# Reshaping an antibody Fv against the bacterial RNase P protein

The starting design is an antibody Fv that sits across a basic helix and the neighbouring strands of its target, the protein component of bacterial ribonuclease P.

Target: MIGIKVKGSFRFTKKQRITYPQDFRRVMKLGRRLSSQNFVLFLKRNDHLFHRLGVVIKKEIGPATFRNRMKRYLREFFRLHRHQIKGSYDIILMVKKGCSINRYQEAEEELKKLFVI

Starting design: VH: DVQLQESGPSLVKPSQTLSLTCSVTGDSDDIDLLSWIRKFPGNRLEYMGYVLFDGSTYYNPSLKSRISITRDTSKNQYYLDLNSVTTEDTATYYCANDITPYWGQGTLVTVSA VL: DIVLTQSPATLSVTPGNSVSLSCRASQSVRNILHWYQQKSHESPRLLIKFATTLVSGIPSRFSGSGSGTDFTLSINSVETEDFGMYFCQQDYTDHDTFGGGTKLEIK

In silico complex, binder last:
Amino acid sequence: MIGIKVKGSFRFTKKQRITYPQDFRRVMKLGRRLSSQNFVLFLKRNDHLFHRLGVVIKKEIGPATFRNRMKRYLREFFRLHRHQIKGSYDIILMVKKGCSINRYQEAEEELKKLFVI
Amino acid sequence: DVQLQESGPSLVKPSQTLSLTCSVTGDSDDIDLLSWIRKFPGNRLEYMGYVLFDGSTYYNPSLKSRISITRDTSKNQYYLDLNSVTTEDTATYYCANDITPYWGQGTLVTVSA
Amino acid sequence: DIVLTQSPATLSVTPGNSVSLSCRASQSVRNILHWYQQKSHESPRLLIKFATTLVSGIPSRFSGSGSGTDFTLSINSVETEDFGMYFCQQDYTDHDTFGGGTKLEIK
Repeated sequence: MIGIKVKGSFRFTKKQRITYPQDFRRVMKLGRRLSSQNFVLFLKRNDHLFHRLGVVIKKEIGPATFRNRMKRYLREFFRLHRHQIKGSYDIILMVKKGCSINRYQEAEEELKKLFVI
Repeated sequence: DVQLQESGPSLVKPSQTLSLTCSVTGDSDDIDLLSWIRKFPGNRLEYMGYVLFDGSTYYNPSLKSRISITRDTSKNQYYLDLNSVTTEDTATYYCANDITPYWGQGTLVTVSA
Repeated sequence: DIVLTQSPATLSVTPGNSVSLSCRASQSVRNILHWYQQKSHESPRLLIKFATTLVSGIPSRFSGSGSGTDFTLSINSVETEDFGMYFCQQDYTDHDTFGGGTKLEIK
């Protein structure tokens, strides 16, 4: 078996998702918290050699169509930009109440500032 | 400020279900994870479990078959159900947001025939 | 389970003197150890997080030290409002545990 690791892969796989409740709790409790107008960012170093993403969009944020669109924006941002984030982190992105984002570009601009990239 | 307040019966009979409510008032932006902790006579603390913002849960393995933690997002309320209680479940029960953290004032529940 | 052993169980002190409270873990928890204060009929209050980080609003006379398995909470010049119970907590694993507590009382 030949193992080849391709640097800079842009695929967003199941391994790169935070899914277990205990992992969410650990990142939220022990990680660093940063905030912007529309998002909260939690960051915790991990030992996986790749970033993982968890997306938090509570029901009260808006109708399902809006929540699904925001989920797509956050996942797309991660897929396109995770290689610009130095290190290896478990990353949680939470959408704040009153979120005013209507287009991907708006999310991207705000998230780049939040991640300092 | 966020305030957490436990409520429910102060006396429960053995074999019944202990049901408690945690009501959250004030700035609720900080309640993304709500935990239940109990303090036994003699000051021993036990972490019981938590519920996340999406309703997913973690339960202490020693309680897993008996415990349920749920939430009602429309009421800002969180619930603890502990089935089949015995006198060993006599304790002061707290709800807490252990991210920031805030603890409720606690409610003493006595399990007695 | 990670067992946290606090000592002494009771510590009597005259206000103005300094004290140190010990918490020992049965295995390494790195720096993922926190200190709480609980006064009679009150809820626990976080004092120190991550072994050494003083929580905002907590008086600077409180400090924490240690890592791995041995941790210390120090109170410099104890004040009358400091009497009560002190607990350490680890959440390094998914199964949080607490120490048995140290009661700080007036001598």

Binder residues carry HC (heavy chain) or LC (light chain), and unprefixed residues are the target's. Numbering is sequential along each chain. All structures and binding outcomes here are computed, with none measured.

Acidic side chains meet the helix: HC D98 pairs with R25 and K29, LC D96 with R25, LC D91 with K29 and LC D94 with R26. CDR-H2 covers P21 and F24, reaching M28 and V56, while LC I32 and LC F50 rest against L30. Each step mutates the best design so far, the parent.

## Step 1: HC T57V and LC D94F

HC T57 in CDR-H2 grazes P21, while LC D94 in CDR-L3 touches Q22 and pairs with R26. Predicted binding deteriorates after these mutations, and the parent stays. The variant cannot be placed reliably, so losing the salt bridge is only a possible explanation.

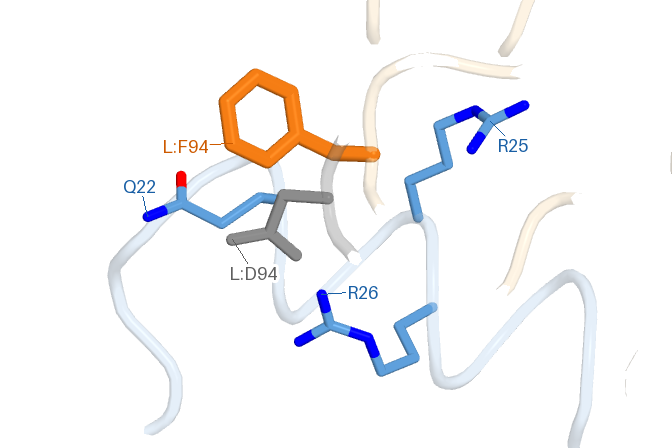
LC D94F near Q22, R25 and R26, with the old side chain gray, the new one orange and target residues blue. Only one of the repeated predictions is pictured each time, with dashes for its possible hydrogen bonds; the text goes by what most predictions agree on, which may be fewer bonds.

## Step 2: HC D29W, HC D32N and HC D98E

In CDR-H1, HC D29 brushes K97, and HC D32 lies against M28 and M94 while pairing with K58. HC D98 in CDR-H3 bridges R25 and K29. The combination seems highly favorable to predicted binding and becomes the parent.

HC W29 spreads over K58, E60, I61, K96 and K97, hydrogen bonding to the V95 backbone and, through its own backbone, to K58. HC N32 holds K58 by a hydrogen bond, and HC E98 keeps both salt bridges. An indole suits the aliphatic stems of lysines, but the credit cannot be divided among these mutations.

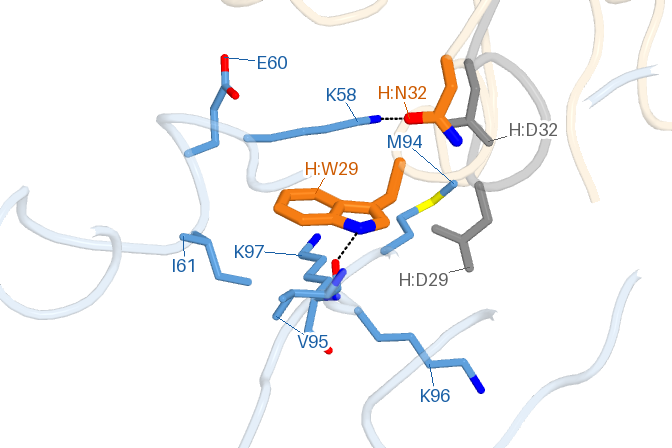
HC D29W and HC D32N among K58, E60, I61, M94, V95, K96 and K97.

## Step 3: HC W29Y and HC F53Y

HC W29 covers the patch around K58 and K96, and HC F53 in CDR-H2 contacts F24 and V56. According to the prediction, this variant binds far worse than the parent, which is kept. No dependable pose emerges. A smaller ring at HC 29 or a hydroxyl on a greasy surface at HC 53 could be responsible.

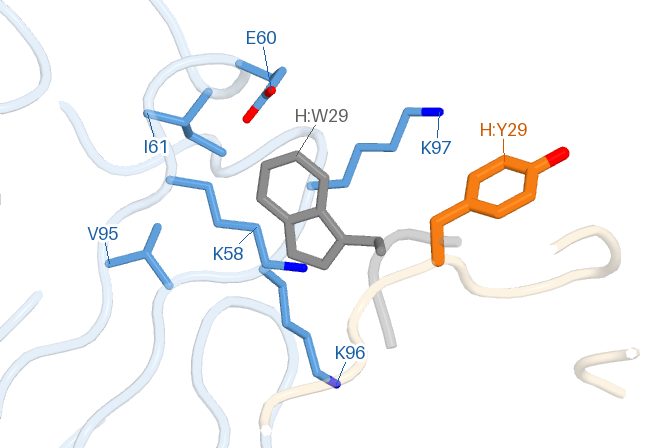
HC W29Y, laid onto the parent's pose, beside K58, E60, I61, K96 and K97.

## Step 4: HC S28K, HC F53Y and HC I99R

HC S28 skims K58, HC F53 meets F24 and V56, and HC I99 in CDR-H3 lies on M28 and F42. The variant is expected to bind much less tightly, so it is dropped.

The binder shifts: HC Y53 moves to R33, V40, F42 and M94, HC R99 reaches L30, and HC K28 finds no lasting partner. Added positive charge probably suits this basic face poorly, though HC F53Y is also common to this step and the previous one.

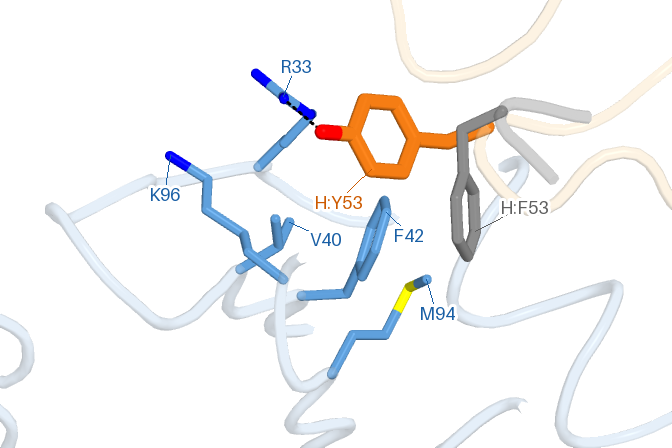
HC F53Y near R33, V40, F42, M94 and K96, with the parent laid onto the variant's pose.

## Step 5: HC I31V and HC Y50W

The HC I31 backbone hydrogen bonds to K58. HC Y50 in CDR-H2 lies over P21 and R25 and hydrogen bonds to the P21 and Q22 backbone. The calculation suggests better binding, and both mutations carry forward.

HC W50 gives up those hydrogen bonds and covers P21, Q22 and R25, while HC V31 only grazes K58. A broader ring against proline and arginine may outweigh the lost bonds, although the valine could contribute.

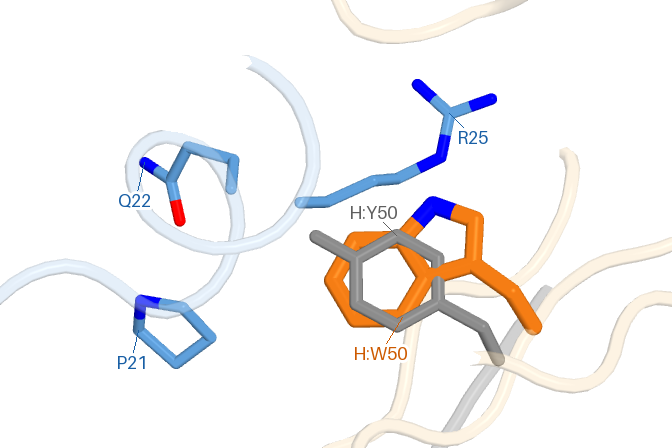
HC Y50W against P21, Q22 and R25.

## Step 6: HC D30W and HC N32S

HC D30 forms a salt bridge with R33, and HC N32 touches M28 and hydrogen bonds to K58. Carrying these mutations, the Fv is probably a much weaker binder in the model, and the parent stands.

HC W30 leans on R33 without a charge to offer, HC S32 makes only glancing contacts, and HC W29 slips off K58 and I61. CDR-H1 appears to lose its seating.

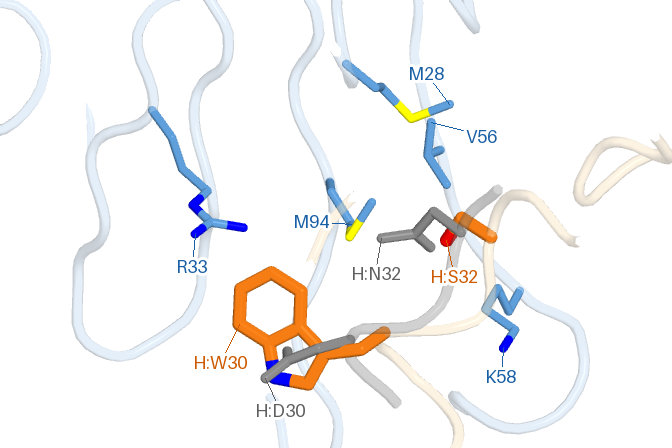
HC N32S and HC D30W near M28, R33, V56, K58 and M94.

## Step 7: LC D91K

LC D91 in CDR-L3 lies against K29 and pairs with its charge. Predicted binding deteriorates sharply, and the aspartate stays.

LC K91 still touches K29 but brings a positive charge close to R25, and HC E98 also loses its salt bridge to K29. The reversal likely upsets the whole acidic cluster around these basic residues.

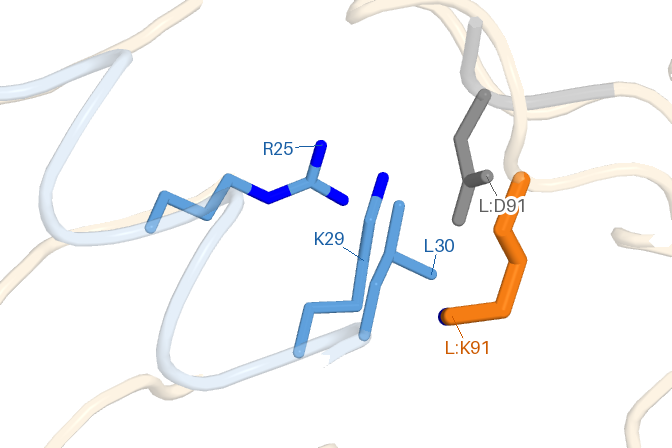
LC D91K beside R25, K29 and L30.

## Step 8: HC F53N, HC I99T and LC F50I

HC F53 covers F24, M28 and V56, HC I99 touches M28 and K29, and LC F50 in CDR-L2 meets L30. Together these mutations seem unfavorable to computed binding and are discarded.

HC N53 leaves the hydrophobic patch for K58, whereas HC T99 keeps M28 and LC I50 keeps L30. Uncovering the patch is a plausible cost, though it is not tested alone.

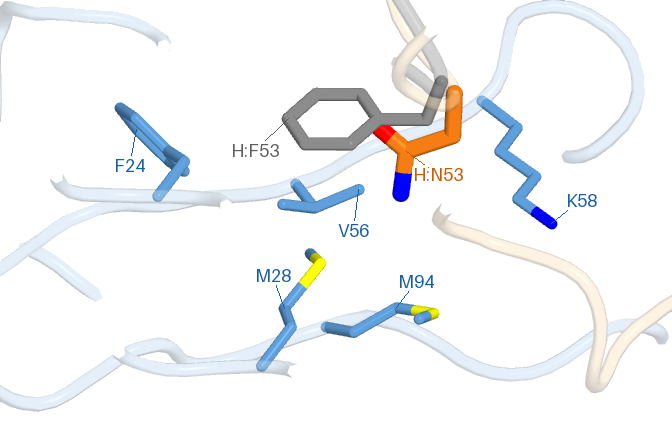
HC F53N near F24, M28, V56, K58 and M94.

## Step 9: HC S56V and LC D94N

In this parent, HC S56 touches P21 and LC D94 touches Q22. The prediction has the variant binding worse, so the parent remains. Both replacements keep the same partners, leaving the result unexplained by contacts. Removing an acid near R26 may matter.

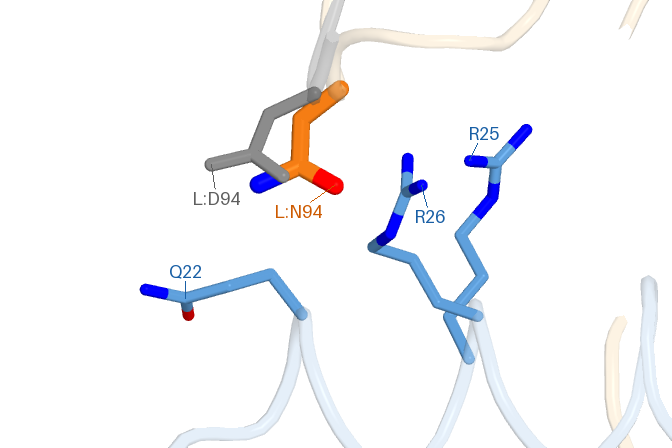
LC D94N beside Q22, R25 and R26.

## Step 10: LC V55M

LC V55 in CDR-L2 has no persistent contact with the target. The variant is predicted to bind more tightly and becomes the parent. The methionine also stays clear of the target, so the contacts offer no explanation, and any effect is presumably indirect.

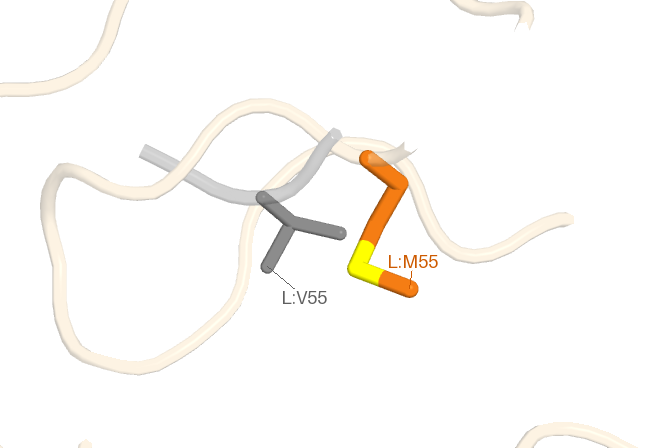
LC V55M, with no target residue close enough to draw.

## Step 11: HC N32D, HC W50Y and LC T52S

HC N32 contacts M28 and K58, HC W50 lies on R25, and LC T52 is off the interface. The calculation points to much poorer binding, and nothing carries forward.

HC Y50 regains its hydrogen bonds to the P21 and Q22 backbone, but HC D32 leaves M28 and scarcely reaches K58. An acid evidently need not pair well just because a lysine is nearby, though either reversion could cause the loss.

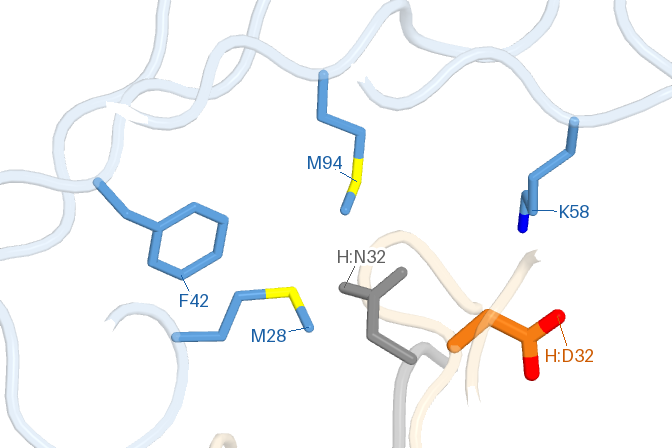
HC N32D near M28, F42, K58 and M94.

## Step 12: HC W29D, HC W50Y and LC D91A

HC W29 contacts V40, K58, M94, K96 and K97, and HC W50 rests on R25. LC D91 pairs with R25 and K29 and touches L30. With these mutations the Fv is predicted to be a far weaker binder, so the parent is retained.

The pose changes. HC D29 makes only a backbone hydrogen bond to R33, HC Y50 moves to K29, and LC A91 keeps just L30. Several likely anchors go at once, so none can be singled out.

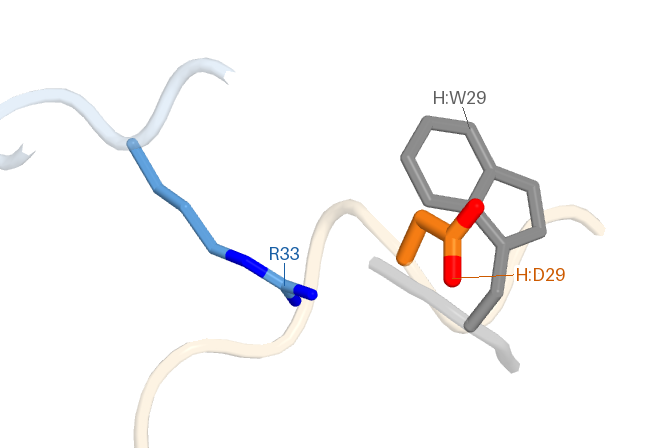
HC W29D near R33, with the parent laid onto the variant's pose.

## Step 13: HC Y58G and HC I99V

HC Y58 in CDR-H2 makes no regular target contact, and HC I99 now touches K29. Predicted binding improves, and this variant becomes the parent.

HC V99 settles on M28 and F42, HC L52 gains F24, and HC E98 recovers its salt bridge to R25 as LC D91 loses its own. The smaller hydrophobe may fit better, but HC G58, though away from the target, could help by altering its loop.

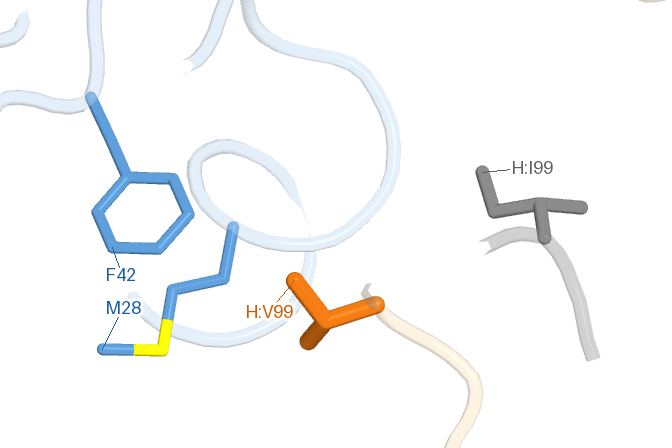
HC I99V beside M28 and F42, with the parent laid onto the variant's pose.

## Step 14: LC F50V and LC D96H

LC F50 lies against L30, and LC D96 in CDR-L3 bridges R25 and K29. The pair seems strongly unfavorable to predicted binding and is set aside.

LC V50 still reaches L30, while LC H96 touches R25 without either salt bridge. Lost charge pairing is a likely cause, perhaps compounded by thinner cover over L30.

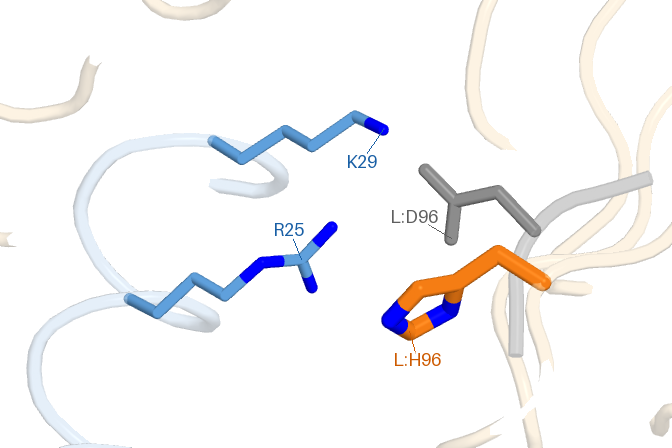
LC D96H beside R25 and K29.

## Step 15: HC L52T and LC D96N

HC L52 in CDR-H2 contacts P21, F24 and R25, and LC D96 pairs with R25 and K29. According to the prediction, the variant binds far worse, leaving the parent in place.

HC T52 only brushes R25 and M28, and LC N96 substitutes hydrogen bonds for the salt bridges. This fits a need for charge at LC 96, although the lost leucine contacts could matter as much.

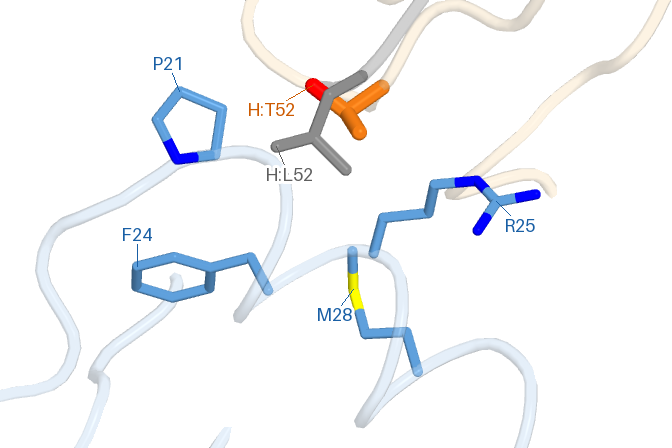
HC L52T near P21, F24, R25 and M28.

## Step 16: HC N32S

HC N32 touches M28 and hydrogen bonds to K58. The variant is expected to bind much less tightly, so the asparagine stays.

Serine keeps both interactions, so the contacts do not explain the drop. The longer amide may give better geometry, and this mutation alone might account for the loss in step 6.

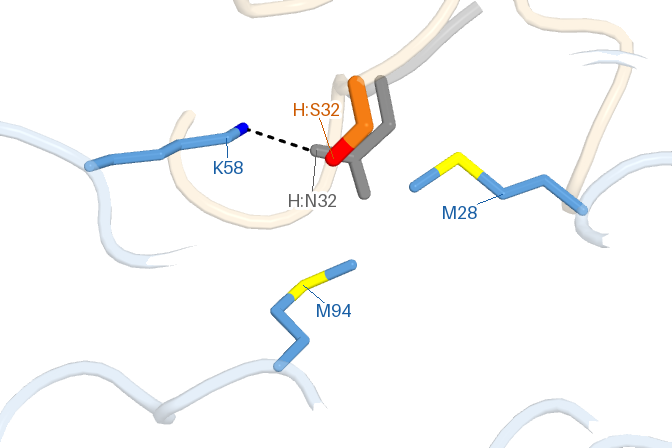
HC N32S near M28, K58 and M94.

## Step 17: HC F53R and HC S56M

HC F53 sits on F24, M28 and V56, and HC S56 on P21. The calculation suggests far poorer binding, and the parent is kept. The variant's placement is too uncertain to read contacts from, but an arginine would plausibly be ill suited to a hydrophobic patch bordered by K58.

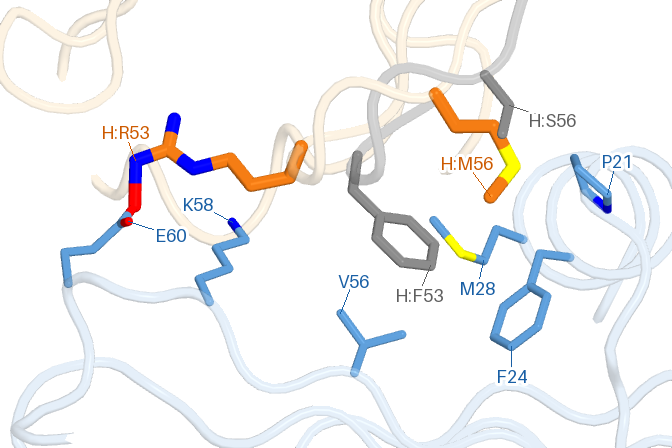
HC F53R and HC S56M near P21, F24, M28, V56, K58 and E60.

## The resulting design

The best design is the one from step 13, with a confidently modelled interface and far better predicted binding than the start. It carries HC D29W, HC I31V, HC D32N, HC Y50W, HC Y58G, HC D98E, HC I99V and LC V55M.

Final design: VH: DVQLQESGPSLVKPSQTLSLTCSVTGDSWDVNLLSWIRKFPGNRLEYMGWVLFDGSTGYNPSLKSRISITRDTSKNQYYLDLNSVTTEDTATYYCANEVTPYWGQGTLVTVSA VL: DIVLTQSPATLSVTPGNSVSLSCRASQSVRNILHWYQQKSHESPRLLIKFATTLMSGIPSRFSGSGSGTDFTLSINSVETEDFGMYFCQQDYTDHDTFGGGTKLEIK

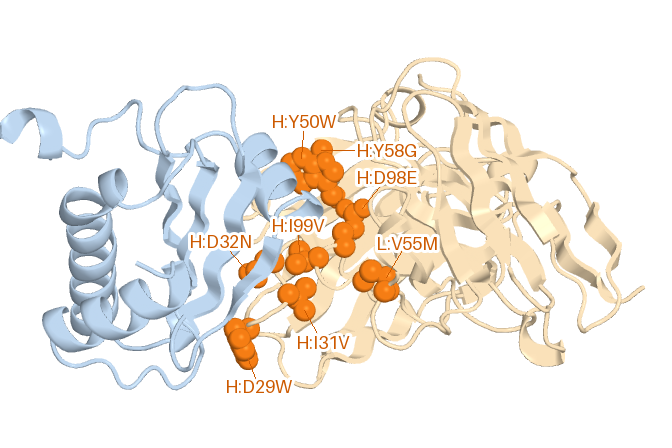
The whole final complex, with the target pale blue, the binder pale orange and side chains that differ from the start as orange spheres.

## What the predictions favor

The predictions favor acids facing the basic helix: HC E98 and LC D96 at R25 and K29, LC D91 at K29 and LC D94 at R26. HC D30 adds a pairing with R33 on the adjoining strand. Near M28 and K58, however, they prefer a neutral asparagine at HC 32.

Around these charges they favor hydrophobic cover: tryptophan at HC 29 over M94, K96 and K97, and at HC 50 over P21 and R25. HC L52 and HC F53 cover the patch around F24, the smaller HC V99 fits M28 and F42, and LC F50 meets L30. Most of these preferences come from combined mutations and remain inferences.

The clearest things to avoid are lysine at LC 91 and serine at HC 32, each predicted to be very costly alone. Variants that add positive charge at the interface, remove the CDR-L3 acids or make HC 52 or HC 53 more polar also consistently lose predicted binding.